# Tuning a nanobody against a DUF4327 protein

A protein surface that mixes charged and greasy side chains poses a double problem: a binder must cover the hydrophobic groups without stranding the charges beside them. The target here, a DUF4327 domain-containing protein from Planktothricoides, offers such a site, made of helices and adjoining loops. All structures and binding outcomes below came from computational prediction, not from experiment.

Target sequence: MIQKVAHPMVKFQRQVRSLVESNVIKPSDSLWKIAFLYRDDWSHWKKELEEFDFTMRDPISELLAVETWEEDE

Starting nanobody: QVQLQESGGGLEQPGGSLRLSCATSGVTLRLIAEGWYRQAPGKQRELVATFIIGGFTNYADFVEGRFTISRDNAKNTVYLQMNGLRPEDTAVYYCHAVFFDSALFDLVHYWGQGTQVTVSS

The two are predicted to dock like this:
Amino acid sequence: MIQKVAHPMVKFQRQVRSLVESNVIKPSDSLWKIAFLYRDDWSHWKKELEEFDFTMRDPISELLAVETWEEDE
Amino acid sequence: QVQLQESGGGLEQPGGSLRLSCATSGVTLRLIAEGWYRQAPGKQRELVATFIIGGFTNYADFVEGRFTISRDNAKNTVYLQMNGLRPEDTAVYYCHAVFFDSALFDLVHYWGQGTQVTVSS
Repeated sequence: MIQKVAHPMVKFQRQVRSLVESNVIKPSDSLWKIAFLYRDDWSHWKKELEEFDFTMRDPISELLAVETWEEDE
Repeated sequence: QVQLQESGGGLEQPGGSLRLSCATSGVTLRLIAEGWYRQAPGKQRELVATFIIGGFTNYADFVEGRFTISRDNAKNTVYLQMNGLRPEDTAVYYCHAVFFDSALFDLVHYWGQGTQVTVSS
């Protein structure tokens, strides 16, 4: 049986939600806060975010509001 | 394997003080944040304080300046100094830590087993 692989952003969104639930970050913080926390590992996620038209000034609440992570094609 | 060990709980009088400690061992991952939560009987677990990399701190509103979180990086230990204790502070206090695992590109959460704080009138 071949299991479907979820879009990588599903995993990232879950990570960010867990940080909000732990009160490490707030929904009103900008995505810059996540970049600070991820340091050397941030480049992994930055490219994905840009492909979904997020900017580093966007609030975390906008990231958390995404219901599906689908790319054109 | 990462382990969190709380200590410093006990019985106190209202207005008294306690210092909780949480020692972390087995650390091979990058720390993001550490914190303290509490749970009284029949209640949901709630945030008390968070210490975030870079020296930032966050406190629940009910703390009202009575508690202070701090970290000794050399000992891998986070502290919660609890002053002005009240009977409503009676709860099991849990240490919590969040690490980033670069091999998994994921966050990993750890919890201690808890230490009892009892404030009797």

Residues are numbered sequentially along each chain, not by an antibody scheme. Initially, the nanobody's CDR1 and CDR2 lay against target N23, V24 and the F36–D41 stretch, while CDR3 spanned target K11–L19 and Y38–W45. Every mutation was made in the nanobody, and each mutant was compared with the reference, the best design up to that point, beginning with the starting sequence.

## F100Y/L104Y

With F100Y/L104Y in CDR3, predicted affinity fell. Y100 still lay against target Y38 and D41, and its hydroxyl added a hydrogen bond to D41. Y104 kept the backbone hydrogen bond to target K11. However, the salt bridges from binder R30 to target D41 and from binder D106 to target R14 disappeared, which may have outweighed the gain.

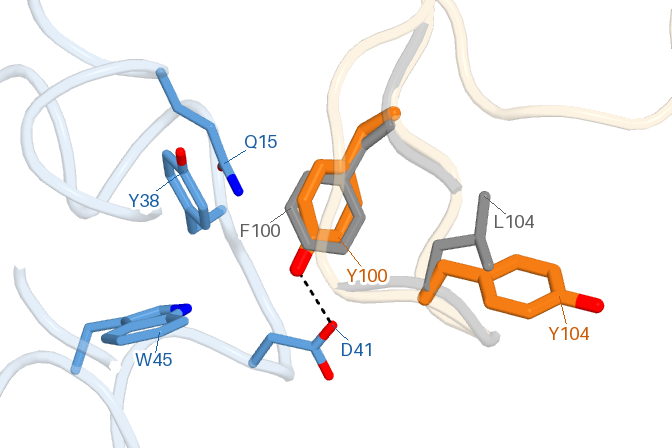
F100Y/L104Y near target Q15, Y38, D41 and W45, with old side chains in gray, new ones in orange and target residues in blue. The close-ups each come from a single predicted structure, whose polar contacts are dashed; the text goes by what most predictions agree on, which may be fewer bonds.

## T50I

T50I in CDR2 left predicted affinity about the same. Threonine and isoleucine both only grazed target S22, N23 and V24, so the extra hydrophobicity apparently found little to cover. A new hydrogen bond from binder Y37 to target N23 brought no clear benefit, and the reference stood.

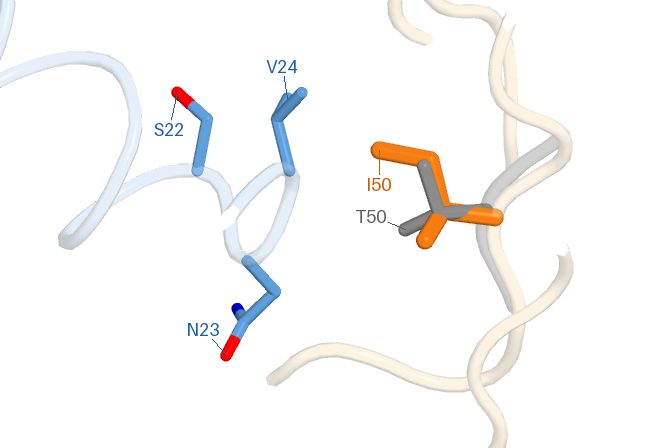
T50I beside target S22, N23 and V24.

## V98A/D106S

V98A/D106S in CDR3 was far less likely to bind, by the model, and could not be placed reliably. V98 had only brushed target L19, whereas D106 had rested against target K11 and Q15, hydrogen-bonded to Q15 and formed a salt bridge with R14. Losing that charge is a plausible cause, though the mutations were not separated.

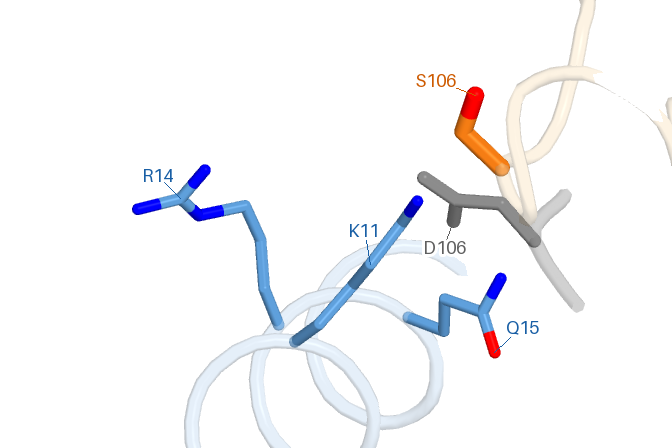
D106S with target K11, R14 and Q15.

## I53V/D106E

I53V/D106E underperformed in silico. In CDR2, the shorter V53 gave up close contact with target L37. E106 formed salt bridges with target K11 and R14 but lost the aspartate's contacts with Q15. Keeping the charge was not enough in this pair, perhaps because both side chains now fitted less well.

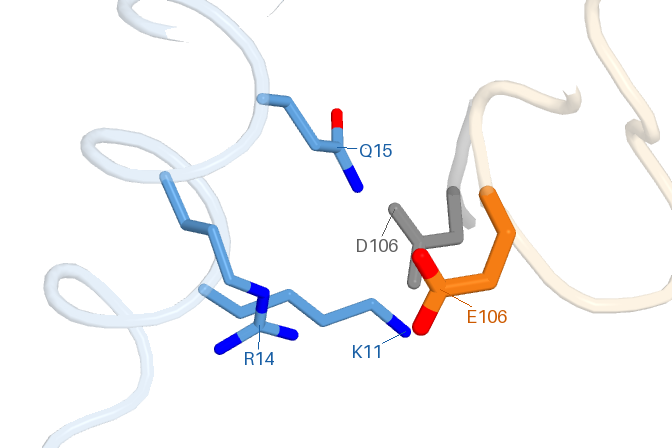
D106E with target K11, R14 and Q15.

## I32E

Predicted affinity dropped sharply with I32E in CDR1, and no dependable complex emerged. Isoleucine had nestled against target L37. A carboxylate there would probably have to shed water without finding a partner on the hydrophobic leucine.

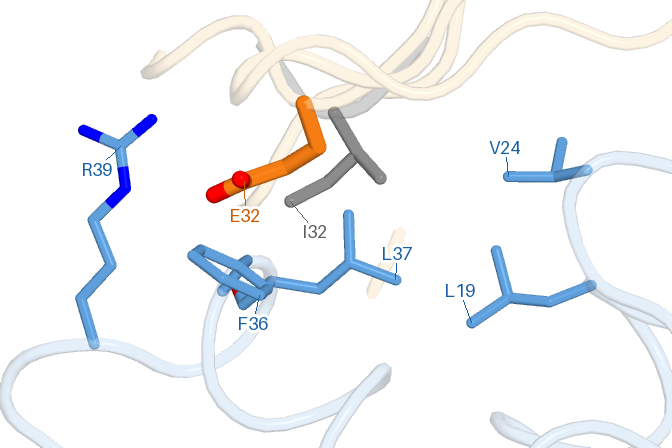
I32E among target L19, V24, F36, L37 and R39.

## D106Y

D106Y was predicted to weaken binding greatly, leaving the nanobody's placement uncertain. This single mutation isolated position 106. Tyrosine cannot reproduce the salt bridge with target R14, and its ring may fit poorly beside target K11 and Q15.

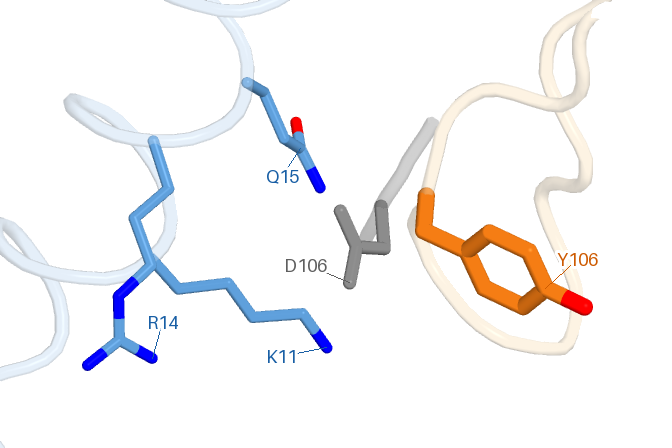
D106Y with target K11, R14 and Q15.

## G54R/D106N

G54R/D106N underperformed badly in silico and gave no reliable binding geometry. Asparagine has nearly the shape of aspartate but lacks the charge that paired with target R14. Arginine also added bulk to CDR2, where glycine had skimmed target F36, so either mutation could have contributed.

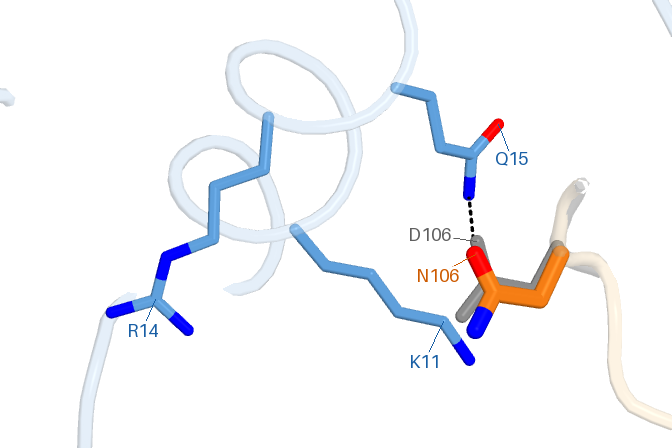
D106N with target K11, R14 and Q15.

## A33T

A33T in CDR1 decreased predicted affinity. Threonine touched target V24 as alanine had, but binder I52 moved from V24 to target F36, and binder R30 lost a hydrogen bond to the target L37 backbone. The branched side chain may have nudged its neighbors out of place.

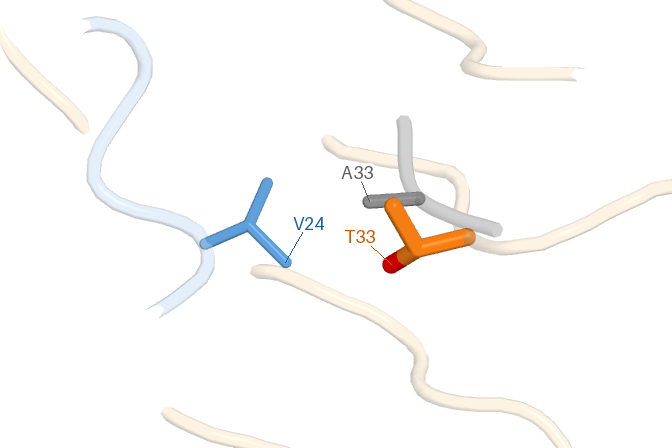
A33T against target V24.

## N58H/D106W

N58H/D106W was much less likely to bind, by the model, which found no convincing arrangement. The mutations replaced both the CDR2 asparagine that hydrogen-bonded to the target N23 backbone and the aspartate that paired with target R14. The result resembled D106Y, although the histidine's share is unknown.

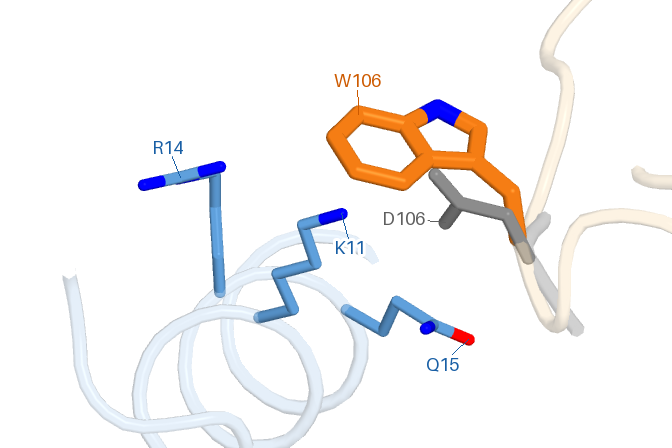
D106W with target K11, R14 and Q15.

## T50A/L107H

Predicted affinity fell steeply for T50A/L107H, with no trustworthy pose. T50 had made only glancing contact with target S22–V24, while L107 in CDR3 had lain against target Q15 and L19. A rigid, polar ring may suit that space poorly, but an effect of alanine cannot be excluded.

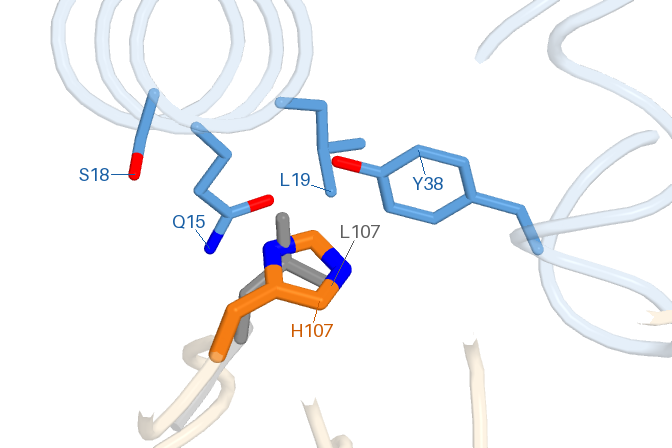
L107H among target Q15, S18, L19 and Y38.

## L104R/F105R

L104R/F105R was predicted to weaken binding severely, and the complex was not confidently modelled. The original CDR3 residues had made backbone hydrogen bonds to target K11 and Q15, and F105 had covered target H44 and W45. The arginines removed hydrophobic surface and may have been repelled by target K11 and R14.

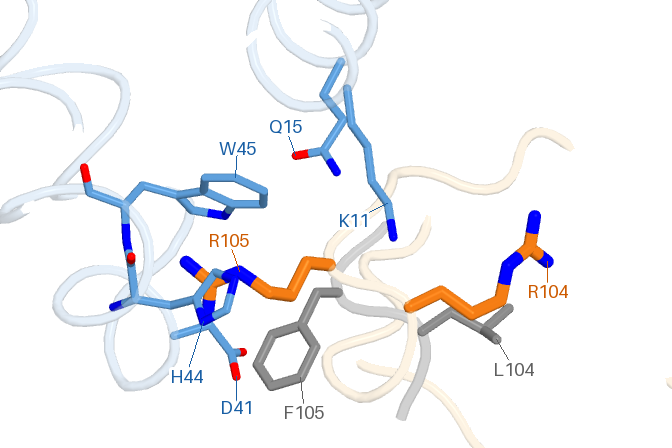
L104R/F105R laid onto the reference's pose, with target K11, Q15, D41, H44 and W45.

## F105L/V108A

F105L/V108A caused a large decrease in predicted affinity and had no well-defined placement. Leucine replaced the ring that met target H44 and W45, while V108 had made no consistent target contact. Valine might have supported the shape of CDR3, but the contacts do not explain the size of the loss.

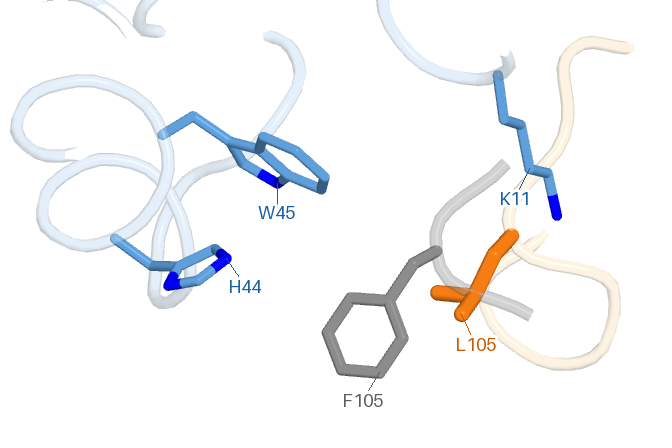
F105L with target K11, H44 and W45.

## R30N/L107Q

R30N/L107Q performed about as well as the reference in silico and was not kept. In CDR1, N30 exchanged the salt bridge with target D41 for a hydrogen bond and lost the bonds to the target L37 and Y38 backbone, but removed a positive charge near target R39. Q107 preserved contact with target Q15 and L19 while hydrogen-bonding to target S18, Y38 and the Q15 backbone. Gains and losses may have cancelled.

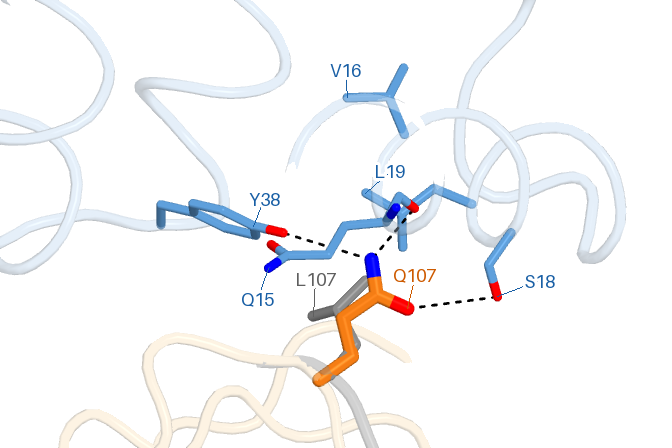
L107Q among target Q15, V16, S18, L19 and Y38.

## N58D

Predicted affinity held steady with N58D, so the reference remained. A salt bridge with target K26 replaced the hydrogen bond to the target N23 backbone, apparently an even trade.

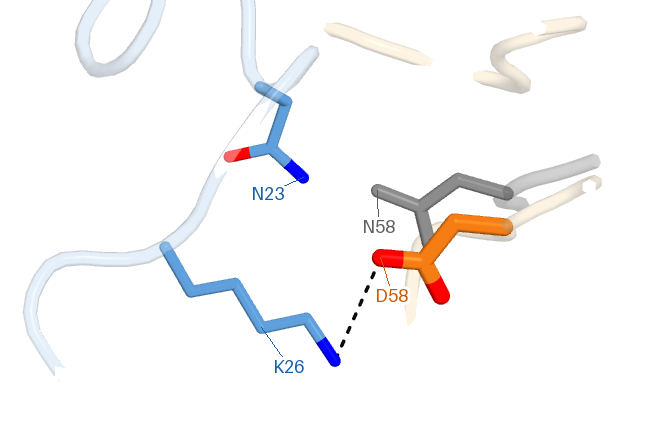
N58D with target N23 and K26.

## V98I/F100Y

Predicted affinity rose with V98I/F100Y, which became the reference. The longer I98 settled against target L19, which valine had scarcely reached, and Y100 added a hydrogen bond to target D41. Binder T50 gained a hydrogen bond to the target S22 backbone, although binder R30 lost its salt bridge.

Unlike F100Y/L104Y, this pair preserved the salt bridge between binder D106 and target R14. Better coverage of L19 may also have helped, but neither mutation was tested alone.

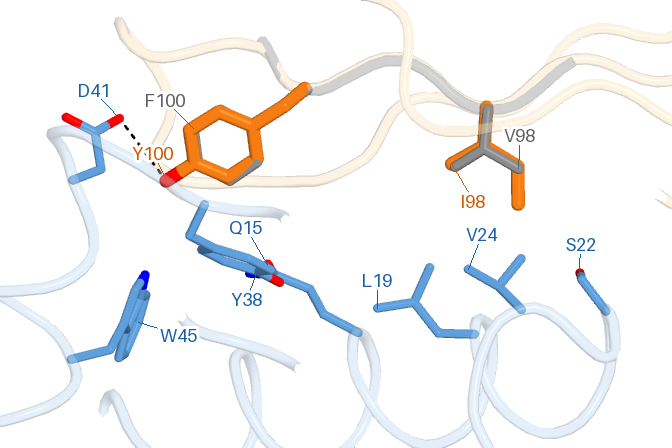
V98I/F100Y with target Q15, L19, S22, V24, Y38, D41 and W45.

## F105L

F105L increased predicted affinity and was carried forward with V98I/F100Y. Leucine kept the backbone hydrogen bond to target Q15 and the contact with H44, but withdrew from target D41 and W45. Binder Y100 now hydrogen-bonded to target W45, binder L107 reached target Y38, and binder R30 regained its salt bridge with target D41.

The smaller side chain seems to have let its neighbors fit better. The earlier loss with F105L/V108A could therefore reflect V108A, the absence of V98I/F100Y, or both.

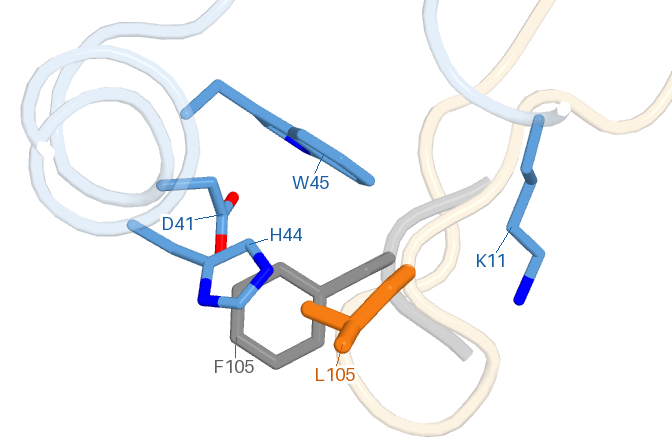
F105L with target K11, D41, H44 and W45.

## Y59N

Y59N in CDR2 made no appreciable difference to predicted affinity and was not adopted. Both residues had only marginal contact with target N23, as suits a position at the edge of the interface.

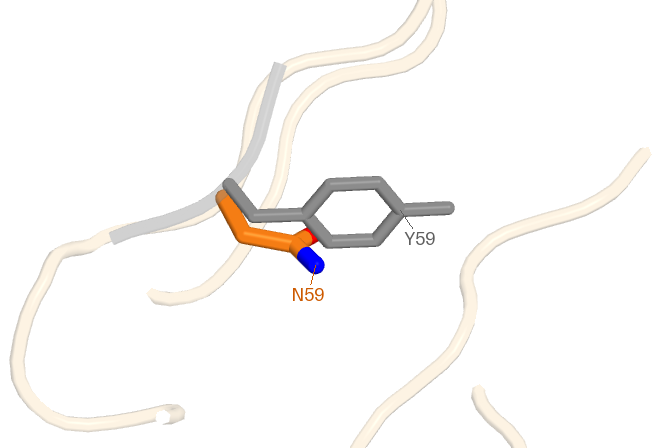
Y59N, with no target residue close enough to be drawn.

## D106L

D106L was predicted to weaken binding drastically. Leucine lost the salt bridge with target R14 and the contact with K11, and only brushed target Q15. Farther away, binder A33 and F56 lost contact with target V24 and F36, respectively, suggesting that the aspartate helped seat the whole nanobody.

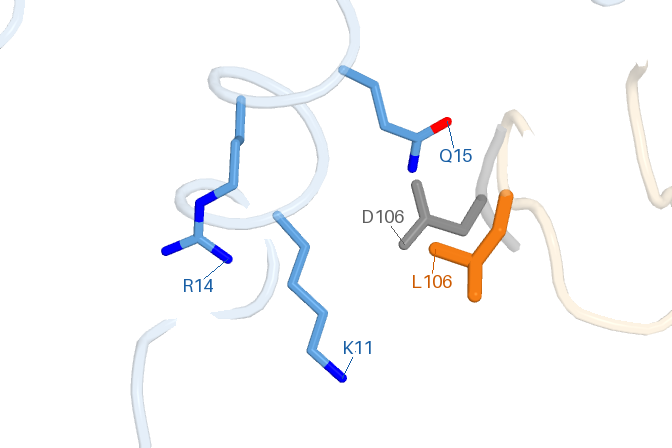
D106L with target K11, R14 and Q15.

## A33S/D106W

A33S/D106W fell far short of the reference in silico. S33 loosened from target V24, while W106 leaned on target K11 but lost the interactions with R14 and Q15. The bond from binder Y100 to target W45 also vanished. Either mutation may have contributed, but every neutral replacement of D106 had accompanied a large predicted loss.

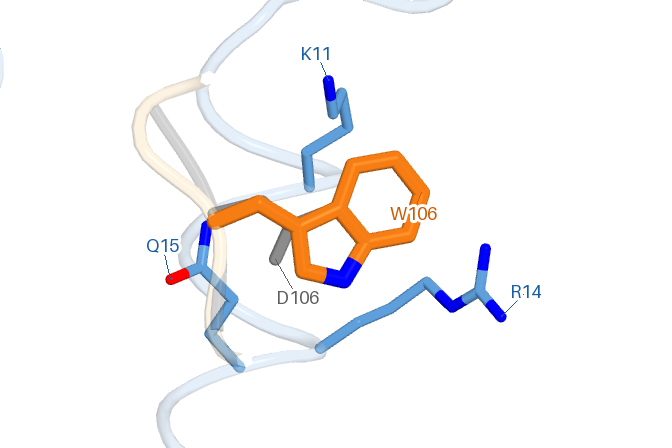
D106W with target K11, R14 and Q15.

## The final design

The best design carried V98I/F100Y/F105L, all in CDR3. It far outperformed the starting nanobody in silico, and its interface was modelled with confidence.

Final sequence: QVQLQESGGGLEQPGGSLRLSCATSGVTLRLIAEGWYRQAPGKQRELVATFIIGGFTNYADFVEGRFTISRDNAKNTVYLQMNGLRPEDTAVYYCHAIFYDSALLDLVHYWGQGTQVTVSS

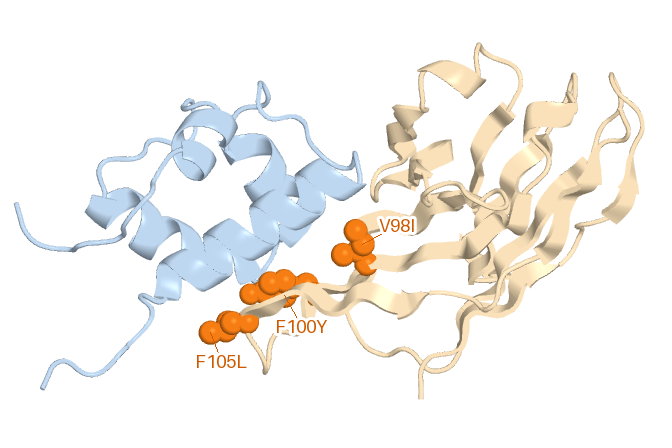
The final complex, with the target in pale blue, the nanobody in pale orange and side chains that differ from the start as orange spheres.

## What this target wants

The predictions most consistently favored aspartate at binder position 106, where a short, negative side chain met target K11, R14 and Q15. They also favored hydrophobic I32 against target L37 and a small A33 against target V24. In the rest of CDR3, the preferred combination was I98 against target L19, Y100 beside target Y38, D41 and W45, and L105 against target H44.

Binder positions 50, 58 and 59 tolerated the single mutations tried, and position 107 accepted glutamine alongside R30N. The predictions argued against neutral residues at 106, a carboxylate at 32, threonine at 33 and paired arginines at 104 and 105. A new hydrogen bond or salt bridge did not by itself ensure higher predicted affinity: the favored mutants improved the fit while leaving D106 paired with target R14.